# Reading the Interface of a Binder for a 2Fe-2S Iron-Sulfur Cluster-Binding Protein

The target is a bacterial 2Fe-2S iron-sulfur cluster-binding protein, met here by a small designed protein.

Target sequence: MAGDREFEVELARSGVTLRVPARTSILDVVESAGLADLGSCYQGTCGSCETKLLAGSPDHRDSVLSADERAAGASMMLCVSRCASPRLVLDL

Starting binder, the first reference: SSKAALARAAAEALRANGYPVRIIEMPRVVRARVRFRGRYINVDAFFDREGRLRIILGRHPRRPKPTPEDRAFHERHKALIEAEFAANQ

Structure prediction before any mutation:
């Protein structure tokens, strides 16, 4: 829905928390901060931006993860997926 | 494995063309980081959800758009990587 909400993402290894605006991807925010260089397709199809999820509820929008991988909740694609909780914690 | 075969194919195709290349294996993508015309570009290979090999020129929003020379390089080496991968299966 065009009503995507902003949320926070904590980068556990970097020790920073970033705000992800409603119209900006997690990947764009973390790459603009110089904290990752993971992107390739930016369309949720290649998997290059896959990042381990340490906490929070992802809103998966990719075409990469299987149903079992989505259920396990161990990772997410930063270029297209968002957050269903107020906050995510990523292994970055 | 298929990813390892893909990494070998990418390395052989690019080495045969004389470009300095570093292969970076990511969980789902094999990245060939290539020194080309004084800068680095990424040629990224992966299998899509249908199991088909995809090879794309990696884009970063804050880097300049690919030049016609970058695209020509990509198209030539995409075909070579595909051929080398097929020969090793």

The structures and the effects on binding described below were worked out by computer from modelled interfaces, not measured in any experiment.

## Strand 2 and the loop before it

The first mutant changes R to Y at position 31 of the binder. This arginine sits on strand 2, where its side chain hydrogen-bonds to the backbone of the target's G39. With Y31 in place, the binder is predicted to underperform the reference by a wide margin, so the reference stays as it was. The model finds no settled position for the tyrosine. A likely reason is that tyrosine, though large and polar, lacks arginine's positive charge.

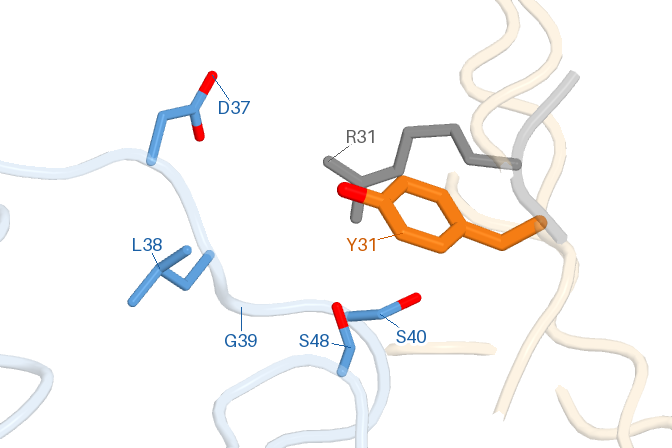
R to Y at position 31, with the old side chain in gray, the new one in orange and target residues D37, L38, G39, S40 and S48 in blue. Only one of the repeated predictions is pictured each time, with dashes for its possible hydrogen bonds; the text follows the consensus of the predictions, so the two can differ.

Next comes V to P at position 29, in the loop leading into that strand. V29 rests against the target's S48. Introduce the proline and what you get, by prediction, is a steep decline in binding. The reference is kept. The new residue's placement is uncertain in the model. Proline restricts the backbone more than valine does, which may disturb this loop.

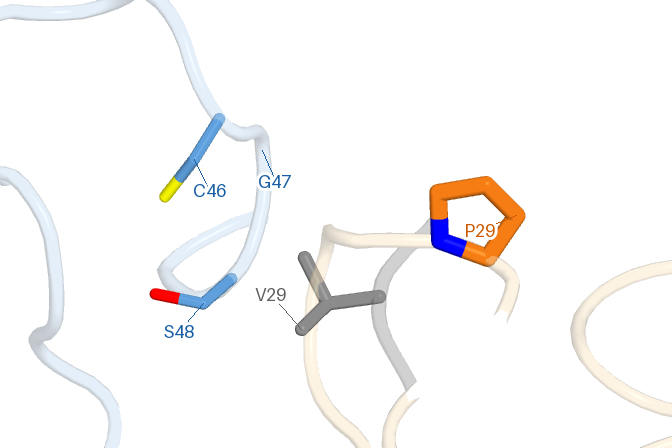
V to P at position 29, laid onto the earlier design's pose, near target residues C46, G47 and S48.

## The outer loops and the strand beside them

This mutant carries two changes, R to Y at position 49 and R to G at position 63, both in binder loops. R49 lies against the target's S63, with the like-charged R70 close by. R63 forms a salt bridge with the target's D37. With both changes, the binder may well bind the target less avidly, according to the prediction, and the reference is unchanged. Neither new residue has a dependable position. Glycine has no side chain to pair with D37, which may contribute, but the two effects can't be separated.

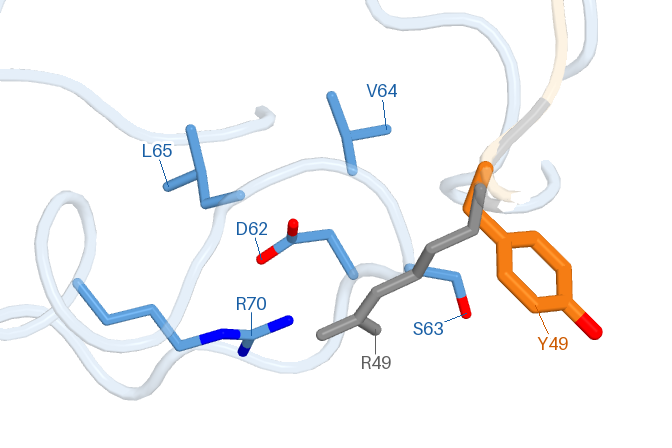
R to Y at position 49, with target residues D62, S63, V64, L65 and R70.

Now M to D at position 26, in the loop before strand 2, where the methionine covers the target's S48. With D26 in place, the binder is predicted to fall far behind the reference, which carries on unaltered. The aspartate's contacts can't be read with confidence. Swapping a greasy side chain for a charged one probably costs the nonpolar contact made here.

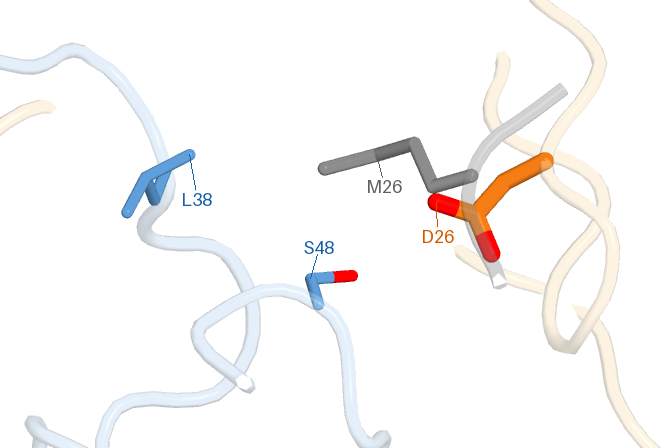
M to D at position 26, with target residues L38 and S48.

Back at position 31, R becomes T, again replacing the side chain that bonds to the backbone of G39. Introduce this change and the modelled result is a large decline in binding. The reference remains. The threonine has no reliable placement. It is polar, but much shorter than arginine and uncharged, so it may be unable to replace what arginine does.

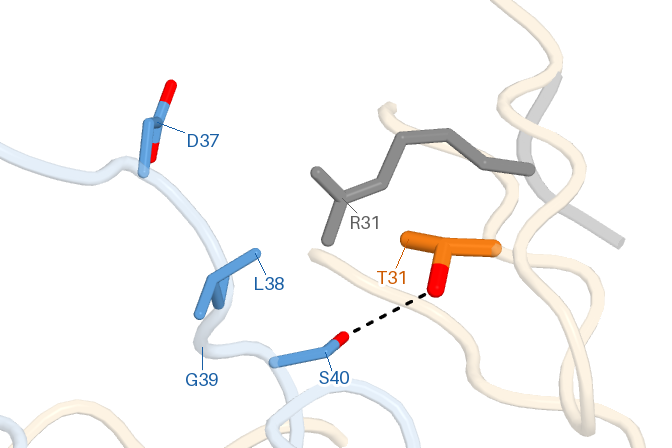
R to T at position 31, with target residues D37, L38, G39 and S40.

The following mutant pairs R to Q at position 31 with F to R at position 46. F46, on strand 3, lies against the target's C46. With both changes, the binder may well bind the target far less avidly, the model suggests, and the reference holds. Neither new side chain is placed clearly. One change removes a positive charge and the other puts one where an aromatic ring had been; either could hurt, and this mutant can't say which does.

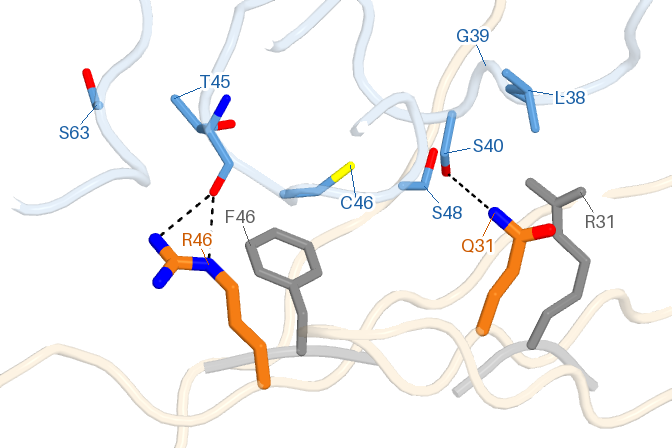
R to Q at position 31 and F to R at position 46, with target residues L38, G39, S40, T45, C46, S48 and S63.

Another pair follows: P to Y at position 27, and R to S at position 31. P27 only grazes the target's E50, while R31 makes its usual bond to the backbone of G39. With both in place, the binder is predicted to underperform the reference badly, and it is not carried forward. The model is unsure of both new residues. Serine is small and uncharged, a plausible part of the loss, though the tyrosine's share is unknown.

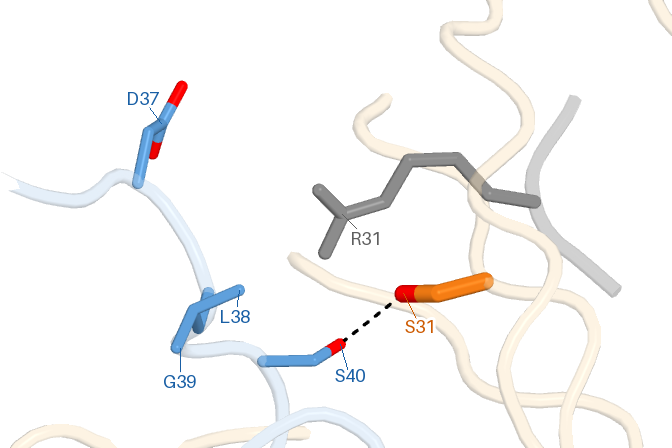
R to S at position 31, with target residues D37, L38, G39 and S40.

## Position 65 and the strand faces

K to E at position 65 reverses a charge in a binder loop that has no lasting contact with the target. Introduce it and what you get, by prediction, is an improvement in binding. This mutant becomes the new reference. The glutamate doesn't touch the target steadily either, so the contacts don't explain the gain.

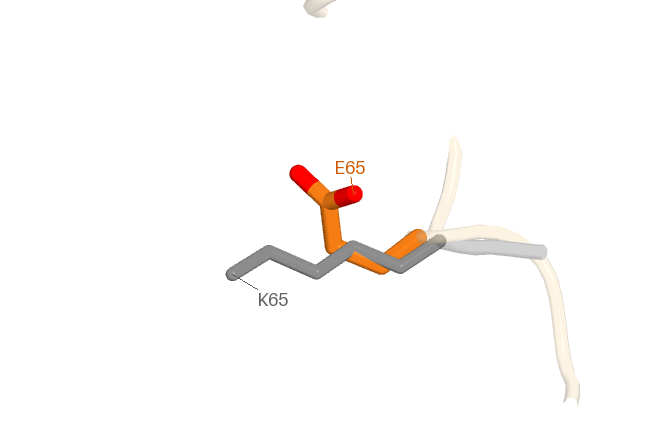
K to E at position 65, with no target residue close enough to be drawn.

With E65 carried along, F changes to W at position 46. The phenylalanine lies against the target's C46. With W46, the binder may well bind the target less avidly, by the model's estimate, so the reference stands. Tryptophan keeps the contact with C46, adds one with T45 and hydrogen-bonds to T45's backbone. More contact does not bring a better prediction here; the larger ring may simply fit less well.

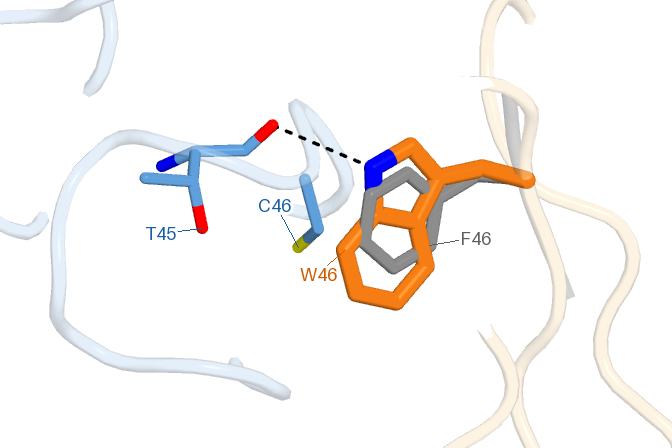
F to W at position 46, with target residues T45 and C46.

Two changes come next: M to L at position 26 and I to H at position 56. M26 covers S48, and I56, on strand 4, lies against the target's S40 and C41. With both in place, the binder is predicted to underperform the reference by a wide margin, leaving the reference as it was. L26 still covers S48. H56 keeps C41 and hydrogen-bonds to S40. Histidine is more polar than isoleucine, which may weaken a nonpolar contact, but the contacts alone don't account for so large a drop.

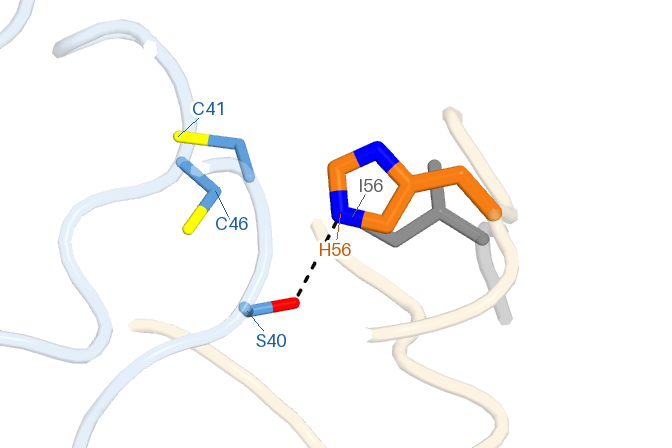
I to H at position 56, with target residues S40, C41 and C46.

## The strands and the loop at positions 60 to 63

This mutant joins F to V at position 46 with R to K at position 62. F46 rests on C46, while R62, in a loop, touches S32 of the target and hydrogen-bonds to it. Introduce both and the computed outcome is a decline in binding; the reference is retained. V46 still meets C46, but K62 only brushes S32. Elsewhere, the binder's R31 gains a salt bridge with D37, R54 gains a hydrogen bond to T45, and I56 shifts from S40 and C41 to C46. The weaker hold on S32 may matter, though the changes can't be told apart.

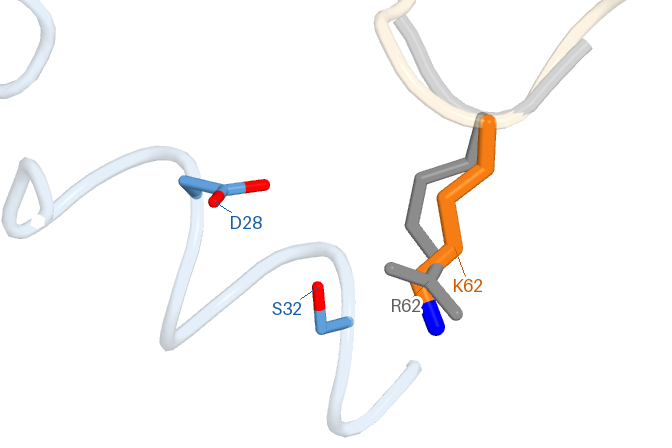
R to K at position 62, with target residues D28 and S32.

Then R to G at position 31 is combined with H to N at position 60. In the reference, R31 bonds to the backbone of D37 and G39, while H60 lightly touches E31, D37 and Y42. With both changes, the binder may well bind the target much less avidly, as predicted, and the reference persists. Neither replacement has a trustworthy pose. Glycine has no side chain to make arginine's bonds, a likely part of the loss; N60's part is unclear.

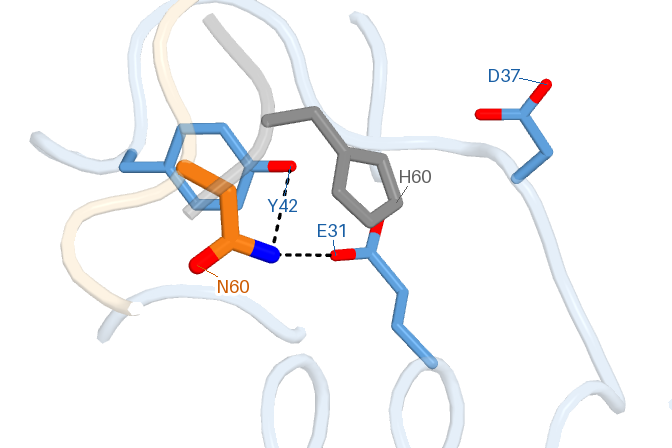
H to N at position 60, with target residues E31, D37 and Y42.

R to Y at position 31 returns, this time with R to Y at position 63. R31 bonds to the backbone of D37 and G39, and R63 now has only a slight contact with D37. With both tyrosines in place, the binder is predicted to underperform the reference severely, and the reference is not replaced. Neither tyrosine is confidently positioned. Two positive charges disappear near the acidic D37, which may be unfavorable.

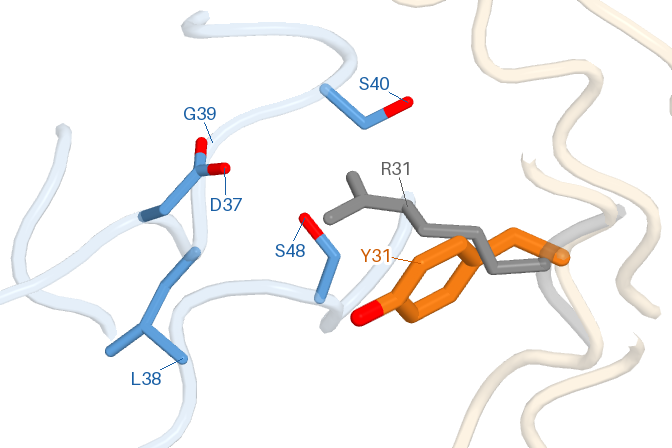
R to Y at position 31, laid onto the earlier design's pose, with target residues D37, L38, G39, S40 and S48.

## Position 60 and the helices

H to N at position 60 appears again, now with F to Y at position 85. H60 makes the same light contacts with E31, D37 and Y42; F85, on helix 2, has no steady contact with the target. Introduce both and what you get, in the prediction, is an improvement in binding, and this mutant becomes the reference. N60 touches only Y42, and lightly, while Y85 stays clear of the target. R31 adds a bond to the backbone of L38, but R62 loses its hydrogen bond to S32. The gain can't be assigned to either change.

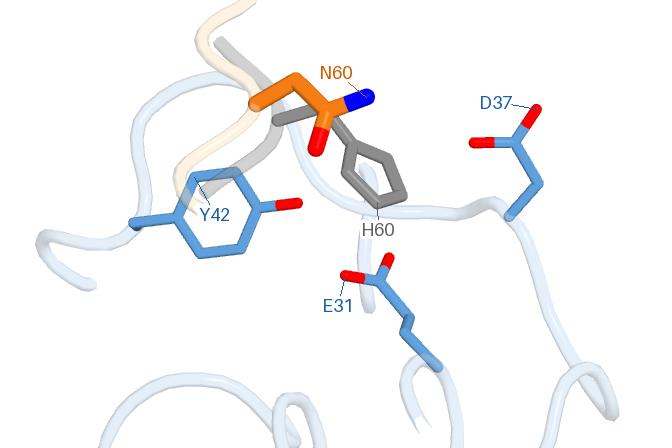
H to N at position 60, with target residues E31, D37 and Y42.

Two helix 1 residues change next: A to V at position 13 and A to R at position 16. Neither alanine has a steady contact with the target. With both in place, the binder is predicted to outperform the reference, and it takes over that role. V13 and R16 also lack steady target contacts, so the interface offers no explanation.

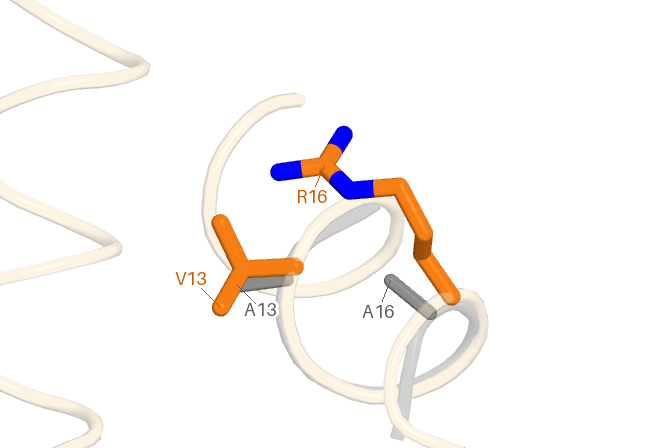
A to V at position 13 and A to R at position 16, with no target residue close enough to be drawn.

## The charged loops and strand 2 again

R to Q at position 49 is now joined with R to K at position 62. R49 lies against S63 and V64, near the like-charged R70. R62 forms salt bridges with the target's D28 and E31. With both changes, the binder may well bind the target less avidly, the prediction says, so the reference continues. Q49 keeps its neighbors and hydrogen-bonds to the backbone of S63, V64 and L65. K62 bonds to E31's backbone but loses both salt bridges, and R31 loses its bond to D37's backbone. Those losses may outweigh Q49's new bonds.

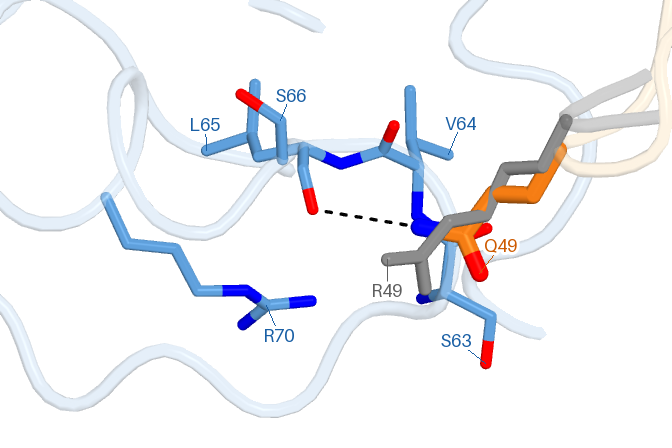
R to Q at position 49, with target residues S63, V64, L65, S66 and R70.

The next mutant combines R to Q at position 31 with F to L at position 46. R31 bonds to the backbone of D37, L38 and G39; F46 covers C46. Introduce both and the expected result is a large decline in binding, with the reference left in place. L46 still covers C46. Q31 instead hydrogen-bonds to S40 and S48. Binder residues N42, D44 and I56 gain contacts with S40, C46 and T45 respectively, while M26 loses L38, R28 loses V64 and V29 loses S48. Glutamine is polar but shorter than arginine and uncharged, which may explain the lost backbone bonds.

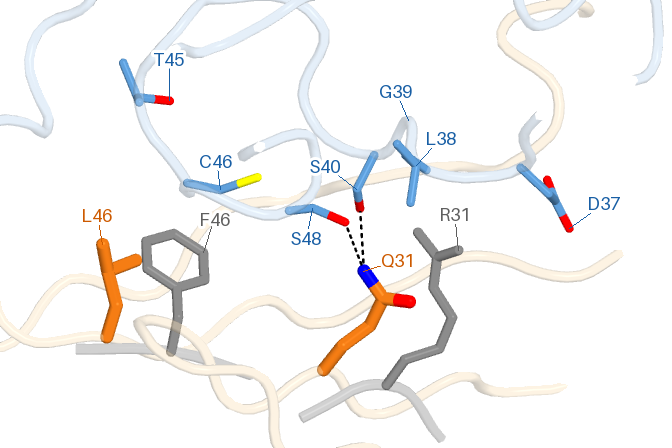
R to Q at position 31 and F to L at position 46, with target residues D37, L38, G39, S40, T45, C46 and S48.

## The whole interface

The reference at this point is the best design overall. It carries E65, N60, Y85, V13 and R16, and is predicted to bind far better than the starting binder.

Final binder: SSKAALARAAAEVLRRNGYPVRIIEMPRVVRARVRFRGRYINVDAFFDREGRLRIILGRNPRRPEPTPEDRAFHERHKALIEAEYAANQ

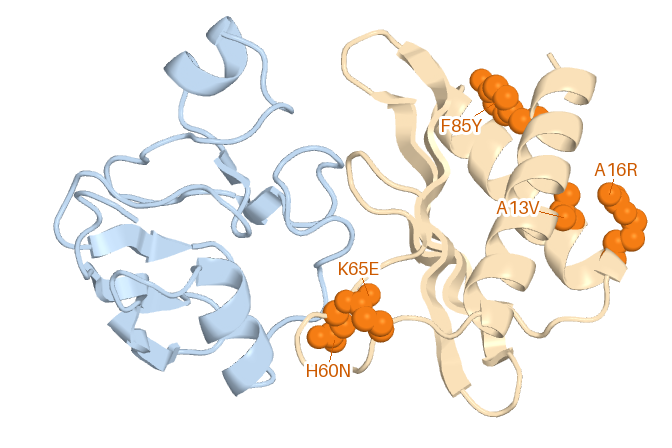
The whole final complex, with the target in pale blue, the binder in pale orange and the side chains that differ from the start as orange spheres.

What does this target want from a binder? The predictions most clearly favor arginine at position 31, long and positively charged, reaching the backbone of D37, L38 and G39. Every replacement tried there comes with a large predicted loss, and tyrosine and threonine do so on their own.

Beside it, the predictions favor a nonpolar side chain at position 26, facing L38 and S48, and not aspartate. Leucine's own effect there is unresolved. Valine suits position 29 better than proline. At position 46, phenylalanine over C46 is favored over tryptophan; valine, leucine and arginine were tried only alongside other changes. Isoleucine at 56 is worth keeping, though the case against histidine is equally entangled.

Toward the target's acidic residues, arginine at 62 pairs with D28 and E31, and R28 pairs with E50 and E69. Lysine at 62 appears only in weaker mutants, always with a second change. R49 is less certain, since it sits near R70 and its replacements were never tested alone.

Finally, the predicted gains come with changes that make little or no direct contact with the target. The predictions favor keeping the contact residues and exploring positions around them, while avoiding the assumption that an extra hydrogen bond means better binding.